The target was a dodecin domain-containing protein from an unclassified member of the Chloroflexota: MPARRPKPAPAGPIVIRLVEASGDSTKSWDAAVLAAVKAAKVKAPVGVEVGRLWAELDGSKLSRYHASVKVAYREVQRSSARVSR

The starting design was a 73-residue minibinder: SPNIIYVDTKLSGSVILRVNGLLVLEYAAGEPGPAIRATENYRALREAAKRNPEARRLFEEALRSFLRAVAEQ

The two are predicted to dock like this:
């Protein structure tokens, strides 16, 4: 006879946190965005919304890239079993 | 599809709560005293929570997540 399986917990709502951050790089826009994501200091980011981009000029060359972003991550909720207390 | 709670924290410290895309609560940083504003969507969700266990679970988690983010400011 098959072993009885534990009843799966009901799915709760998904919580997405958005936090603003900024970063810069001398290399590229992509590197500036990634620096901003790193500066947000979030664990396991799931996305980034790019807001403002701007760059410093040195003569006719782009010399430093800046990005302002919102970094998204999923906030993990505690098990509902703990709540029943 | 699942219910989705968005908690958006601005650099100013303001916090926005959306549930399934609808604006529910706003915390305005820098105001004298607590500056939390509720919308019609907040009131509708609160009323639904009185009658529906799934709505109650959603309302409670949304409020907890929002207040936690506000407390971090």
């Amino acid at each position: 006879m098959p072993a009885r399986r534990p009843k799966p917990a009901p799915a709760g709502p998904i919580v997405i946190r958005l936090v603003e951050a900024s970063g810069d790089s001398t290399k590229s826009w992509d590197a500036a965005v990634l620096a901003a994501v790193k500066a947000a200091k979030v664990k396991a980011p799931v996305g980034v919304e790019v807001g403002r981009l701007w760059a410093e000029l040195d003569g006719s060359k782009l010399s430093r890239y800046h990005a302002s972003v919102k970094v998204a991550y999923r906030e993990v909720q505690r098990s509902s079993a703990r709540v029943s207390r | 599809s699942p219910n989705i709670i968005y908690v958006d924290t601005k650099l100013s410290g303001s916090v926005i709560l959306r549930v399934n895309g609808l604006l529910v609560l706003e915390y305005a940083a820098g105001e004298p005293g607590p500056a939390i504003r509720a919308t019609e969507n907040y009131r509708a969700l609160r009323e639904a929570a009185k009658r529906n266990p799934e709505a109650r679970r959603l309302f409670e988690e949304a409020l907890r997540s929002f207040l936690r983010a506000v407390a971090e400011q």

The site lay along a target strand running from Ile14 to Glu20, which paired with the binder's first strand through backbone hydrogen bonds. The binder's second helix lay alongside, touching target Pro13, Val15 and Gln77 and forming salt bridges with Arg17 and Glu75. All structures were computed, and the effect of each substitution was inferred from the modelled interface rather than measured. Each step was compared with the baseline, the best design up to that point.

The first step, I5Y/S65L, was predicted to bind much more weakly. Binder Ile5 had rested against target Pro13 and Val15 while its backbone paired with Ile14 and Ile16; binder Ser65, in the helix, had only grazed target Val15 and Glu75. The variant could not be placed reliably. Both replacements were larger, suggesting crowding around Val15, though neither could be blamed individually.

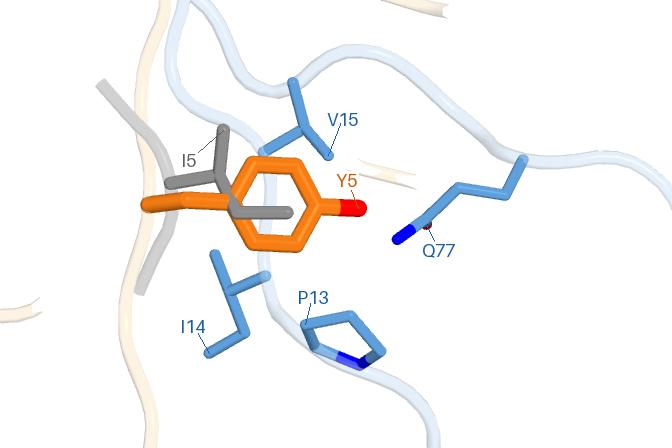
I5Y overlaid on the earlier pose, with the old side chain gray, the new one orange, and target Pro13, Ile14, Val15 and Gln77 blue. The close-ups each come from a single predicted structure, whose polar contacts are dashed; the text goes by what most predictions agree on, which may be fewer bonds.

Y6I was predicted to bind more tightly and became the baseline. In the binder's strand, Tyr6 had packed against target Ile16, whereas isoleucine met Leu18. A branched aliphatic side chain favors strand geometry and may have fitted this nonpolar patch better than the phenol ring.

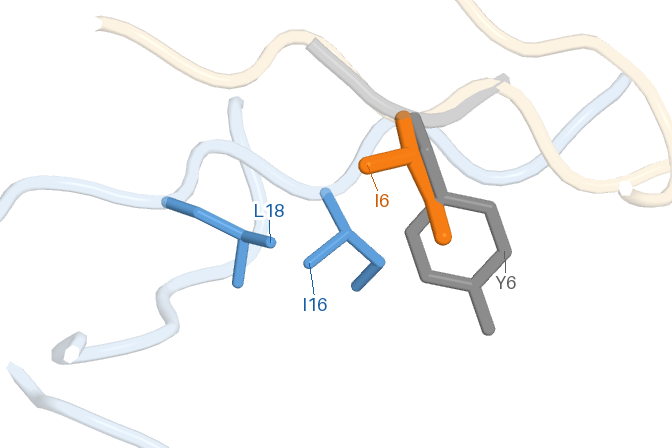
Y6I beside target Ile16 and Leu18.

With N3Y/E72D, predicted binding was much weaker. Tyrosine at binder loop position 3 kept the backbone hydrogen bond to target Ile14 but lost asparagine's packing against Pro13. In the helix, Glu72 had formed a salt bridge with target Arg17, which the shorter aspartate scarcely reached despite carrying the same charge. Either loss could have contributed.

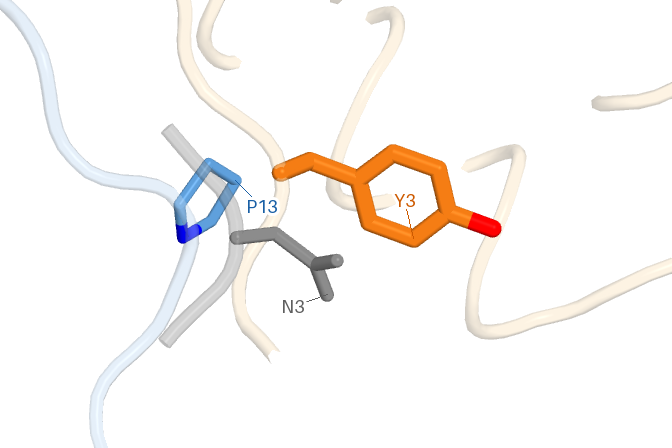
N3Y beside target Pro13.

D8E/L11I left predicted binding about the same and was not retained. Glutamate at binder strand position 8 preserved aspartate's packing against target Leu18 and its salt bridge with Lys70, and also packed against that lysine, but lay near the negative Glu20. Isoleucine at loop position 11 reproduced leucine's packing and backbone hydrogen bond with target Glu20. A new backbone bond from binder Thr9 to that glutamate brought no evident net benefit.

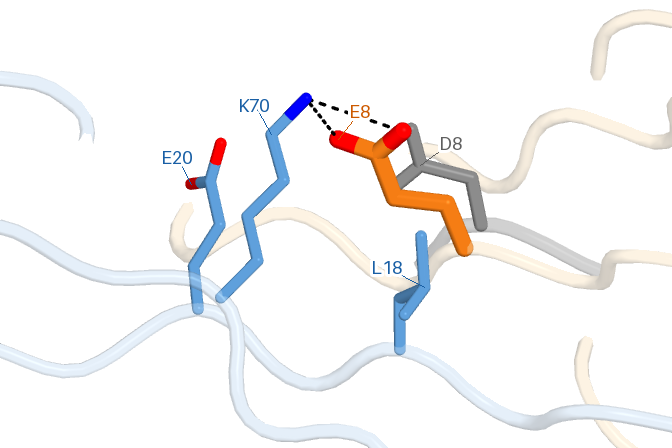
D8E among target Leu18, Glu20 and Lys70.

The D8W variant was predicted to bind much more weakly, and its position on the target was uncertain. Tryptophan could not replace the salt bridge from binder Asp8 to target Lys70, and it added considerable bulk near Leu18. Together with the tolerance of glutamate, this suggested a preference for a modestly sized acidic residue.

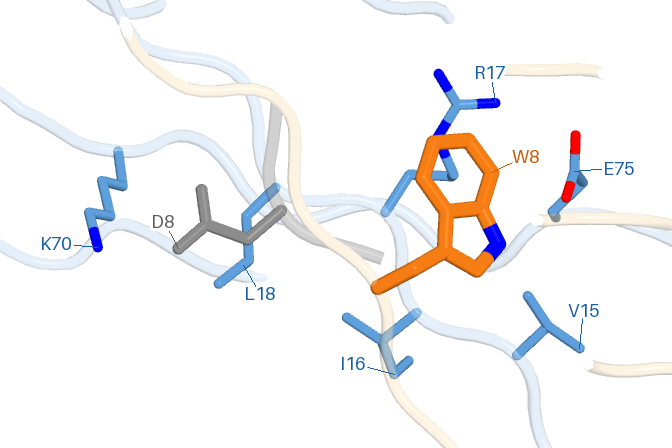
D8W overlaid on the earlier pose, with target residues including Ile16, Leu18 and Lys70.

E61T tightened predicted binding and joined Y6I in the baseline. Glu61 of the binder's helix had touched target Pro13, Val15 and Gln77; threonine touched only Gln77. Contacts appeared elsewhere, however: binder Ile6 reached target Ile16, binder Arg57 met target Pro13, and binder Ser65 hydrogen-bonded to target Glu75. Removing a long, charged side chain from a largely nonpolar patch may have let the helix settle more favorably.

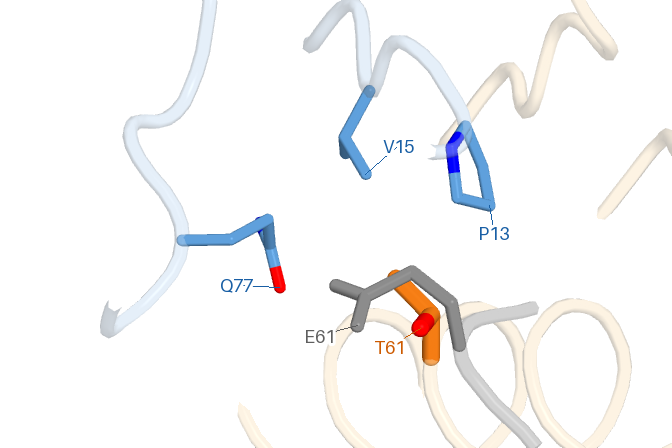
E61T facing target Pro13, Val15 and Gln77.

T61V was predicted to bind about as tightly as the baseline, which kept threonine. Valine, similar in shape but without a hydroxyl, maintained the contact with target Gln77 and added Pro13, while the bond from binder Ser65 to target Glu75 disappeared. Neither that bond nor the threonine hydroxyl therefore seemed essential to the preceding gain.

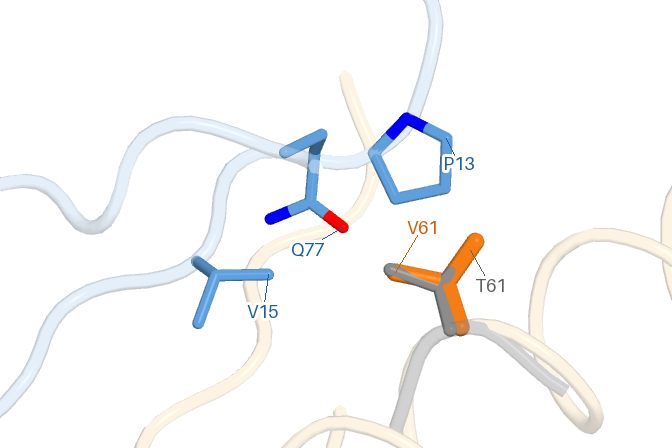
T61V facing target Pro13, Val15 and Gln77.

I4V/K10Y made little difference to predicted binding and was set aside. Shortening binder Ile4 nearly removed its contact with target Ile14. Farther along the strand, binder Lys10 had formed a salt bridge with target Glu20 while lying near the positive Lys70. Tyrosine gave up the bridge, still packed against Glu20, and both touched and hydrogen-bonded to Lys70. The gains and losses may have cancelled.

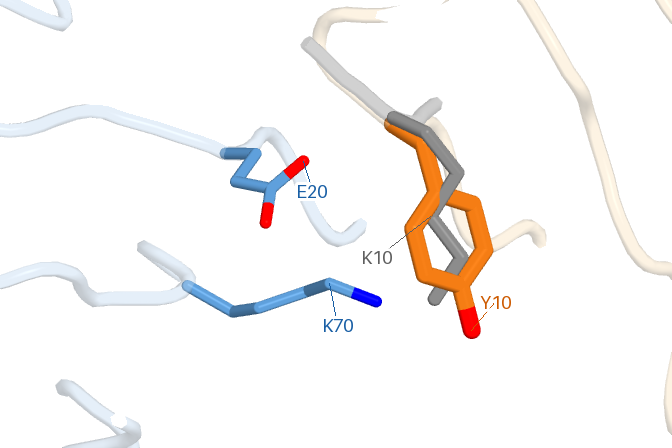
K10Y with target Glu20 and Lys70.

E72W was predicted to bind more weakly. The salt bridge from binder Glu72 to target Arg17 vanished, and tryptophan found no lasting contact in its place. Binder Ser65 exchanged its bond to target Glu75 for a backbone hydrogen bond with Arg17, and binder Thr61 left target Gln77. Binder Arg68 now lay close to target Arg17, so repulsion may have compounded the loss of the acid.

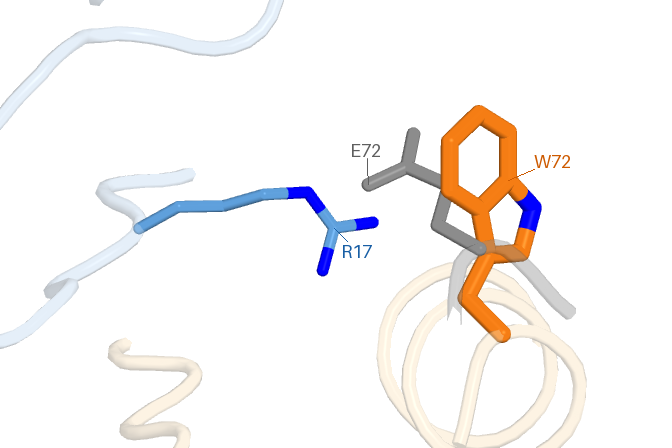
E72W near target Arg17.

For V7H/E72R, the prediction was much weaker binding, with no dependable arrangement of the complex. Binder Val7 had occupied the middle of the paired strand, bonding through its backbone to target Ile16 and Leu18 and packing against Arg17. Histidine introduced a larger, polar ring there, while arginine at binder position 72 replaced the acidic partner of Arg17 with a like charge. Both were plausible causes.

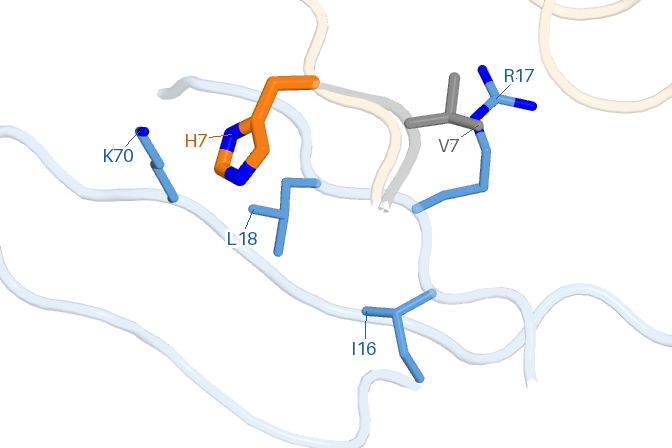
V7H overlaid on the earlier pose, with target Ile16, Arg17, Leu18 and Lys70.

K10Q/L58K greatly weakened predicted binding. Glutamine at binder position 10 still packed against target Glu20 but lacked lysine's salt bridge. In the helix, Leu58 had rested on target Pro13, with which its replacement made only glancing contact. Because the Glu20 bridge had been lost without net cost in I4V/K10Y, suspicion fell on exchanging a nonpolar contact for a charge at position 58, although that change was not isolated.

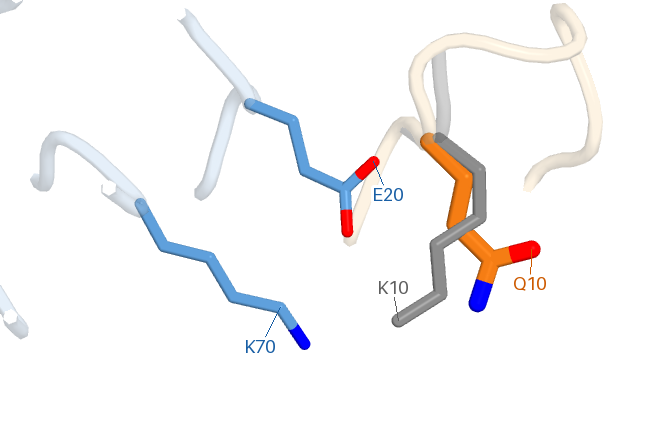
K10Q with target Glu20 and Lys70.

I5W/A69R was predicted to bind much more weakly and yielded no reliable binding geometry. The indole may have been too large for the space binder Ile5 had filled against target Pro13 and Val15. Meanwhile, binder Ala69, which had just brushed target Arg17 from the helix, became a long cation that could repel it. The two effects could not be separated.

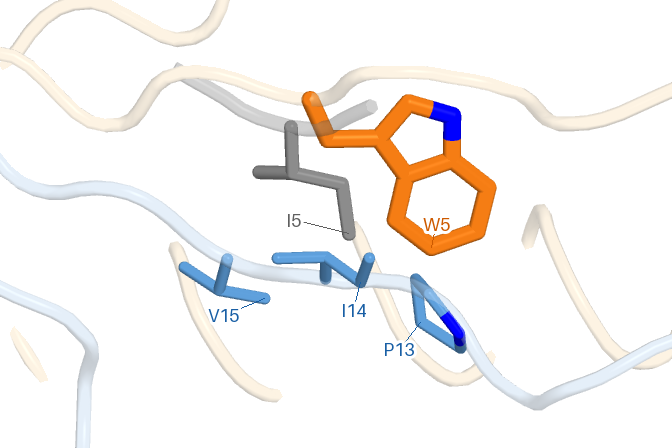
I5W beside target Pro13, Ile14 and Val15.

After L11A, predicted binding was essentially unchanged, and the baseline kept leucine. Alanine lost the packing against target Glu20 but preserved the backbone hydrogen bond to it. This binder loop position thus appeared to need little from its side chain.

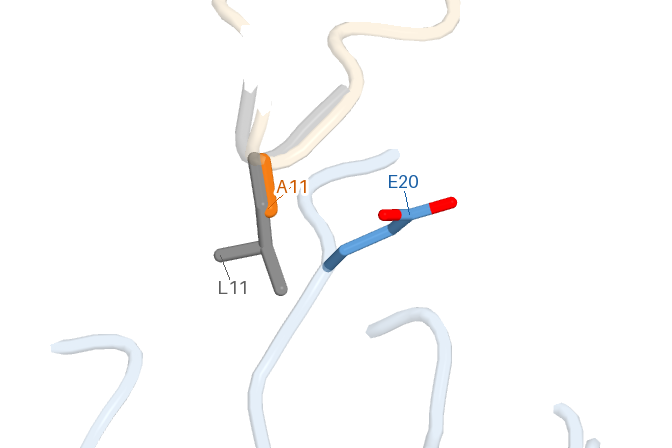
L11A beside target Glu20.

The pair I5E/L11K was predicted to bind much more weakly, leaving the binder without a trustworthy placement. Glutamate put a charge where binder Ile5 had met the nonpolar target residues Pro13 and Val15, and shielding a charge from water is costly. Lysine replaced the binder leucine next to target Glu20. Given the earlier tolerance at position 11, I5E was the likelier cause, though it was not tested alone.

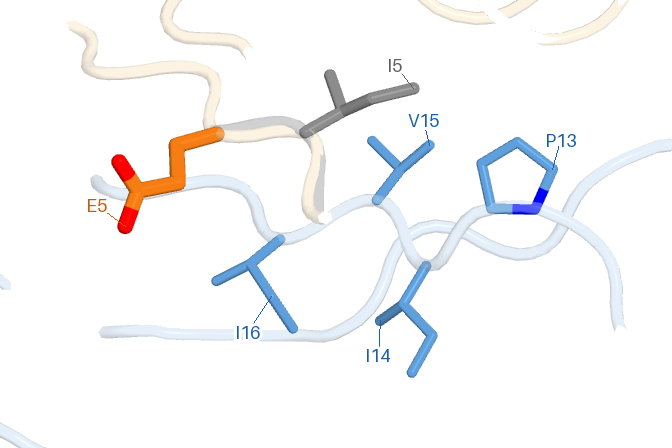
I5E overlaid on the earlier pose, with target Pro13, Ile14, Val15 and Ile16.

I5V had no appreciable effect on predicted binding and was not carried forward. Valine no longer reached target Pro13, but it kept isoleucine's packing against Val15 and its backbone bonds to Ile14 and Ile16. A slightly smaller residue apparently sufficed when it remained branched and nonpolar.

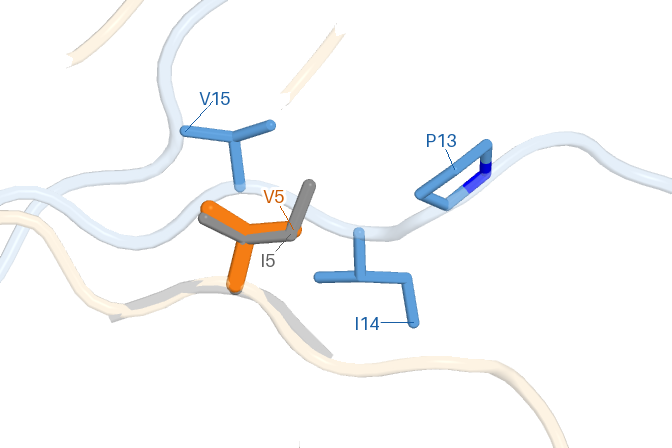
I5V beside target Pro13, Ile14 and Val15.

With L11I/A69V, the design was predicted to bind more weakly. Binder Ile11 retained leucine's contacts with target Glu20, and binder Val69 packed against target Arg17, which alanine had hardly touched. Elsewhere, binder Ile6 and Lys10 lost their packing against target Ile16 and Glu20, respectively. Valine is less suited to a helix than alanine and may have shifted the interface, although a contribution from L11I could not be excluded.

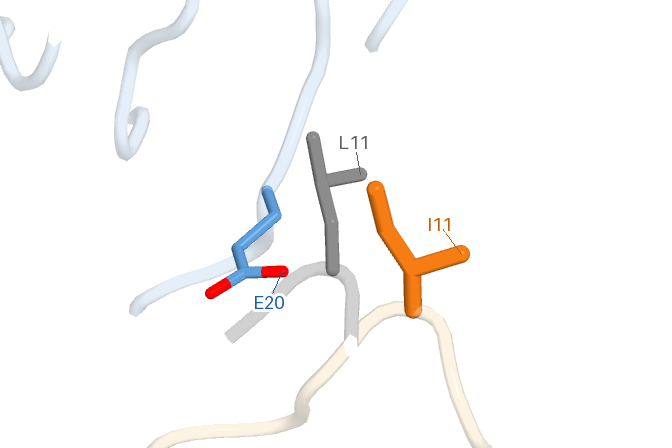
L11I beside target Glu20.

T9I/L11A was predicted to bind more tightly, and both substitutions entered the baseline. Binder Thr9 had offered only a backbone hydrogen bond to target Leu18; isoleucine kept it and added packing against Arg17 and Val19. Binder Ala11 held just its backbone bond to target Glu20, while binder Val7 and Lys10 ceased packing against target Arg17 and Glu20, respectively. Since L11A alone had been neutral, the gain probably came from Ile9, whose hydrocarbon side chain suited valine and the aliphatic stem of arginine.

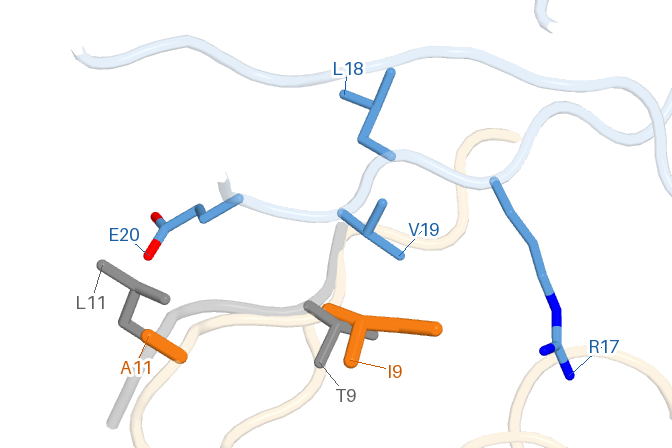
T9I/L11A along target Arg17, Leu18, Val19 and Glu20.

E72L made predicted binding much weaker. Leucine could not sustain the salt bridge with target Arg17 and had no persistent target contact. Binder Ile9 also lost its packing against that arginine, and a new backbone hydrogen bond to it from binder Ser65 did not compensate. The glutamate may have helped position Arg17 as well as balancing its charge.

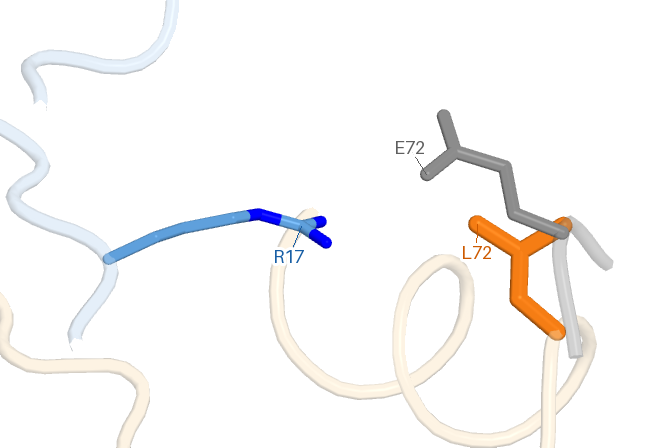
E72L near target Arg17.

T61V, now made on the baseline containing Ile9 and Ala11, left predicted binding about level and was not adopted. Here threonine and valine both packed against target Pro13, consistent with compact shape mattering more than polarity at this helix position.

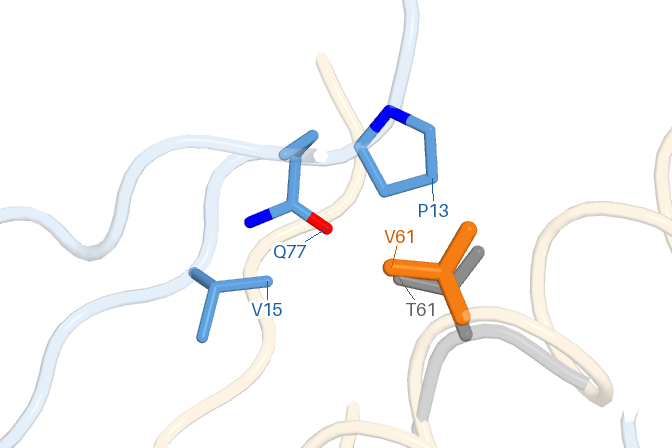
T61V with target Pro13, Val15 and Gln77.

The best design overall carried Y6I/T9I/L11A/E61T, had a confidently modelled interface, and was predicted to bind much more tightly than the starting design: SPNIIIVDIKASGSVILRVNGLLVLEYAAGEPGPAIRATENYRALREAAKRNPEARRLFETALRSFLRAVAEQ

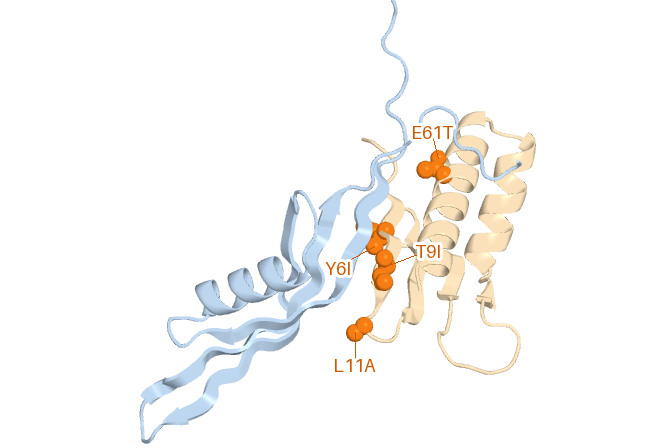
The final complex, with the target pale blue, the binder pale orange, and side chains that differ from the start as orange spheres.

The predictions favored a binder strand paired with the target backbone from Ile14 to Leu18 and furnished with branched aliphatic side chains. These were isoleucine or valine at binder position 5 against target Val15, isoleucine at position 6 against target Ile16 and Leu18, and isoleucine at position 9 against target Arg17 and Val19. In the adjoining helix, they favored a compact threonine or valine at position 61 and, less certainly, leucine at position 58, both near target Pro13. Acidic partners for the target's cations completed the interface: aspartate or glutamate at binder position 8 for Lys70, and glutamate at binder position 72 for Arg17.

Binder positions 4, 10 and 11 appeared more permissive. The clearest changes to avoid were tryptophan at position 8 and the loss of Glu72, since every variant lacking that glutamate was predicted to bind more weakly. On the evidence of paired substitutions only, the predictions also disfavored aromatic or acidic residues at position 5, lysine at position 58, and added bulk at positions 65 and 69, where the helix ran close to the target.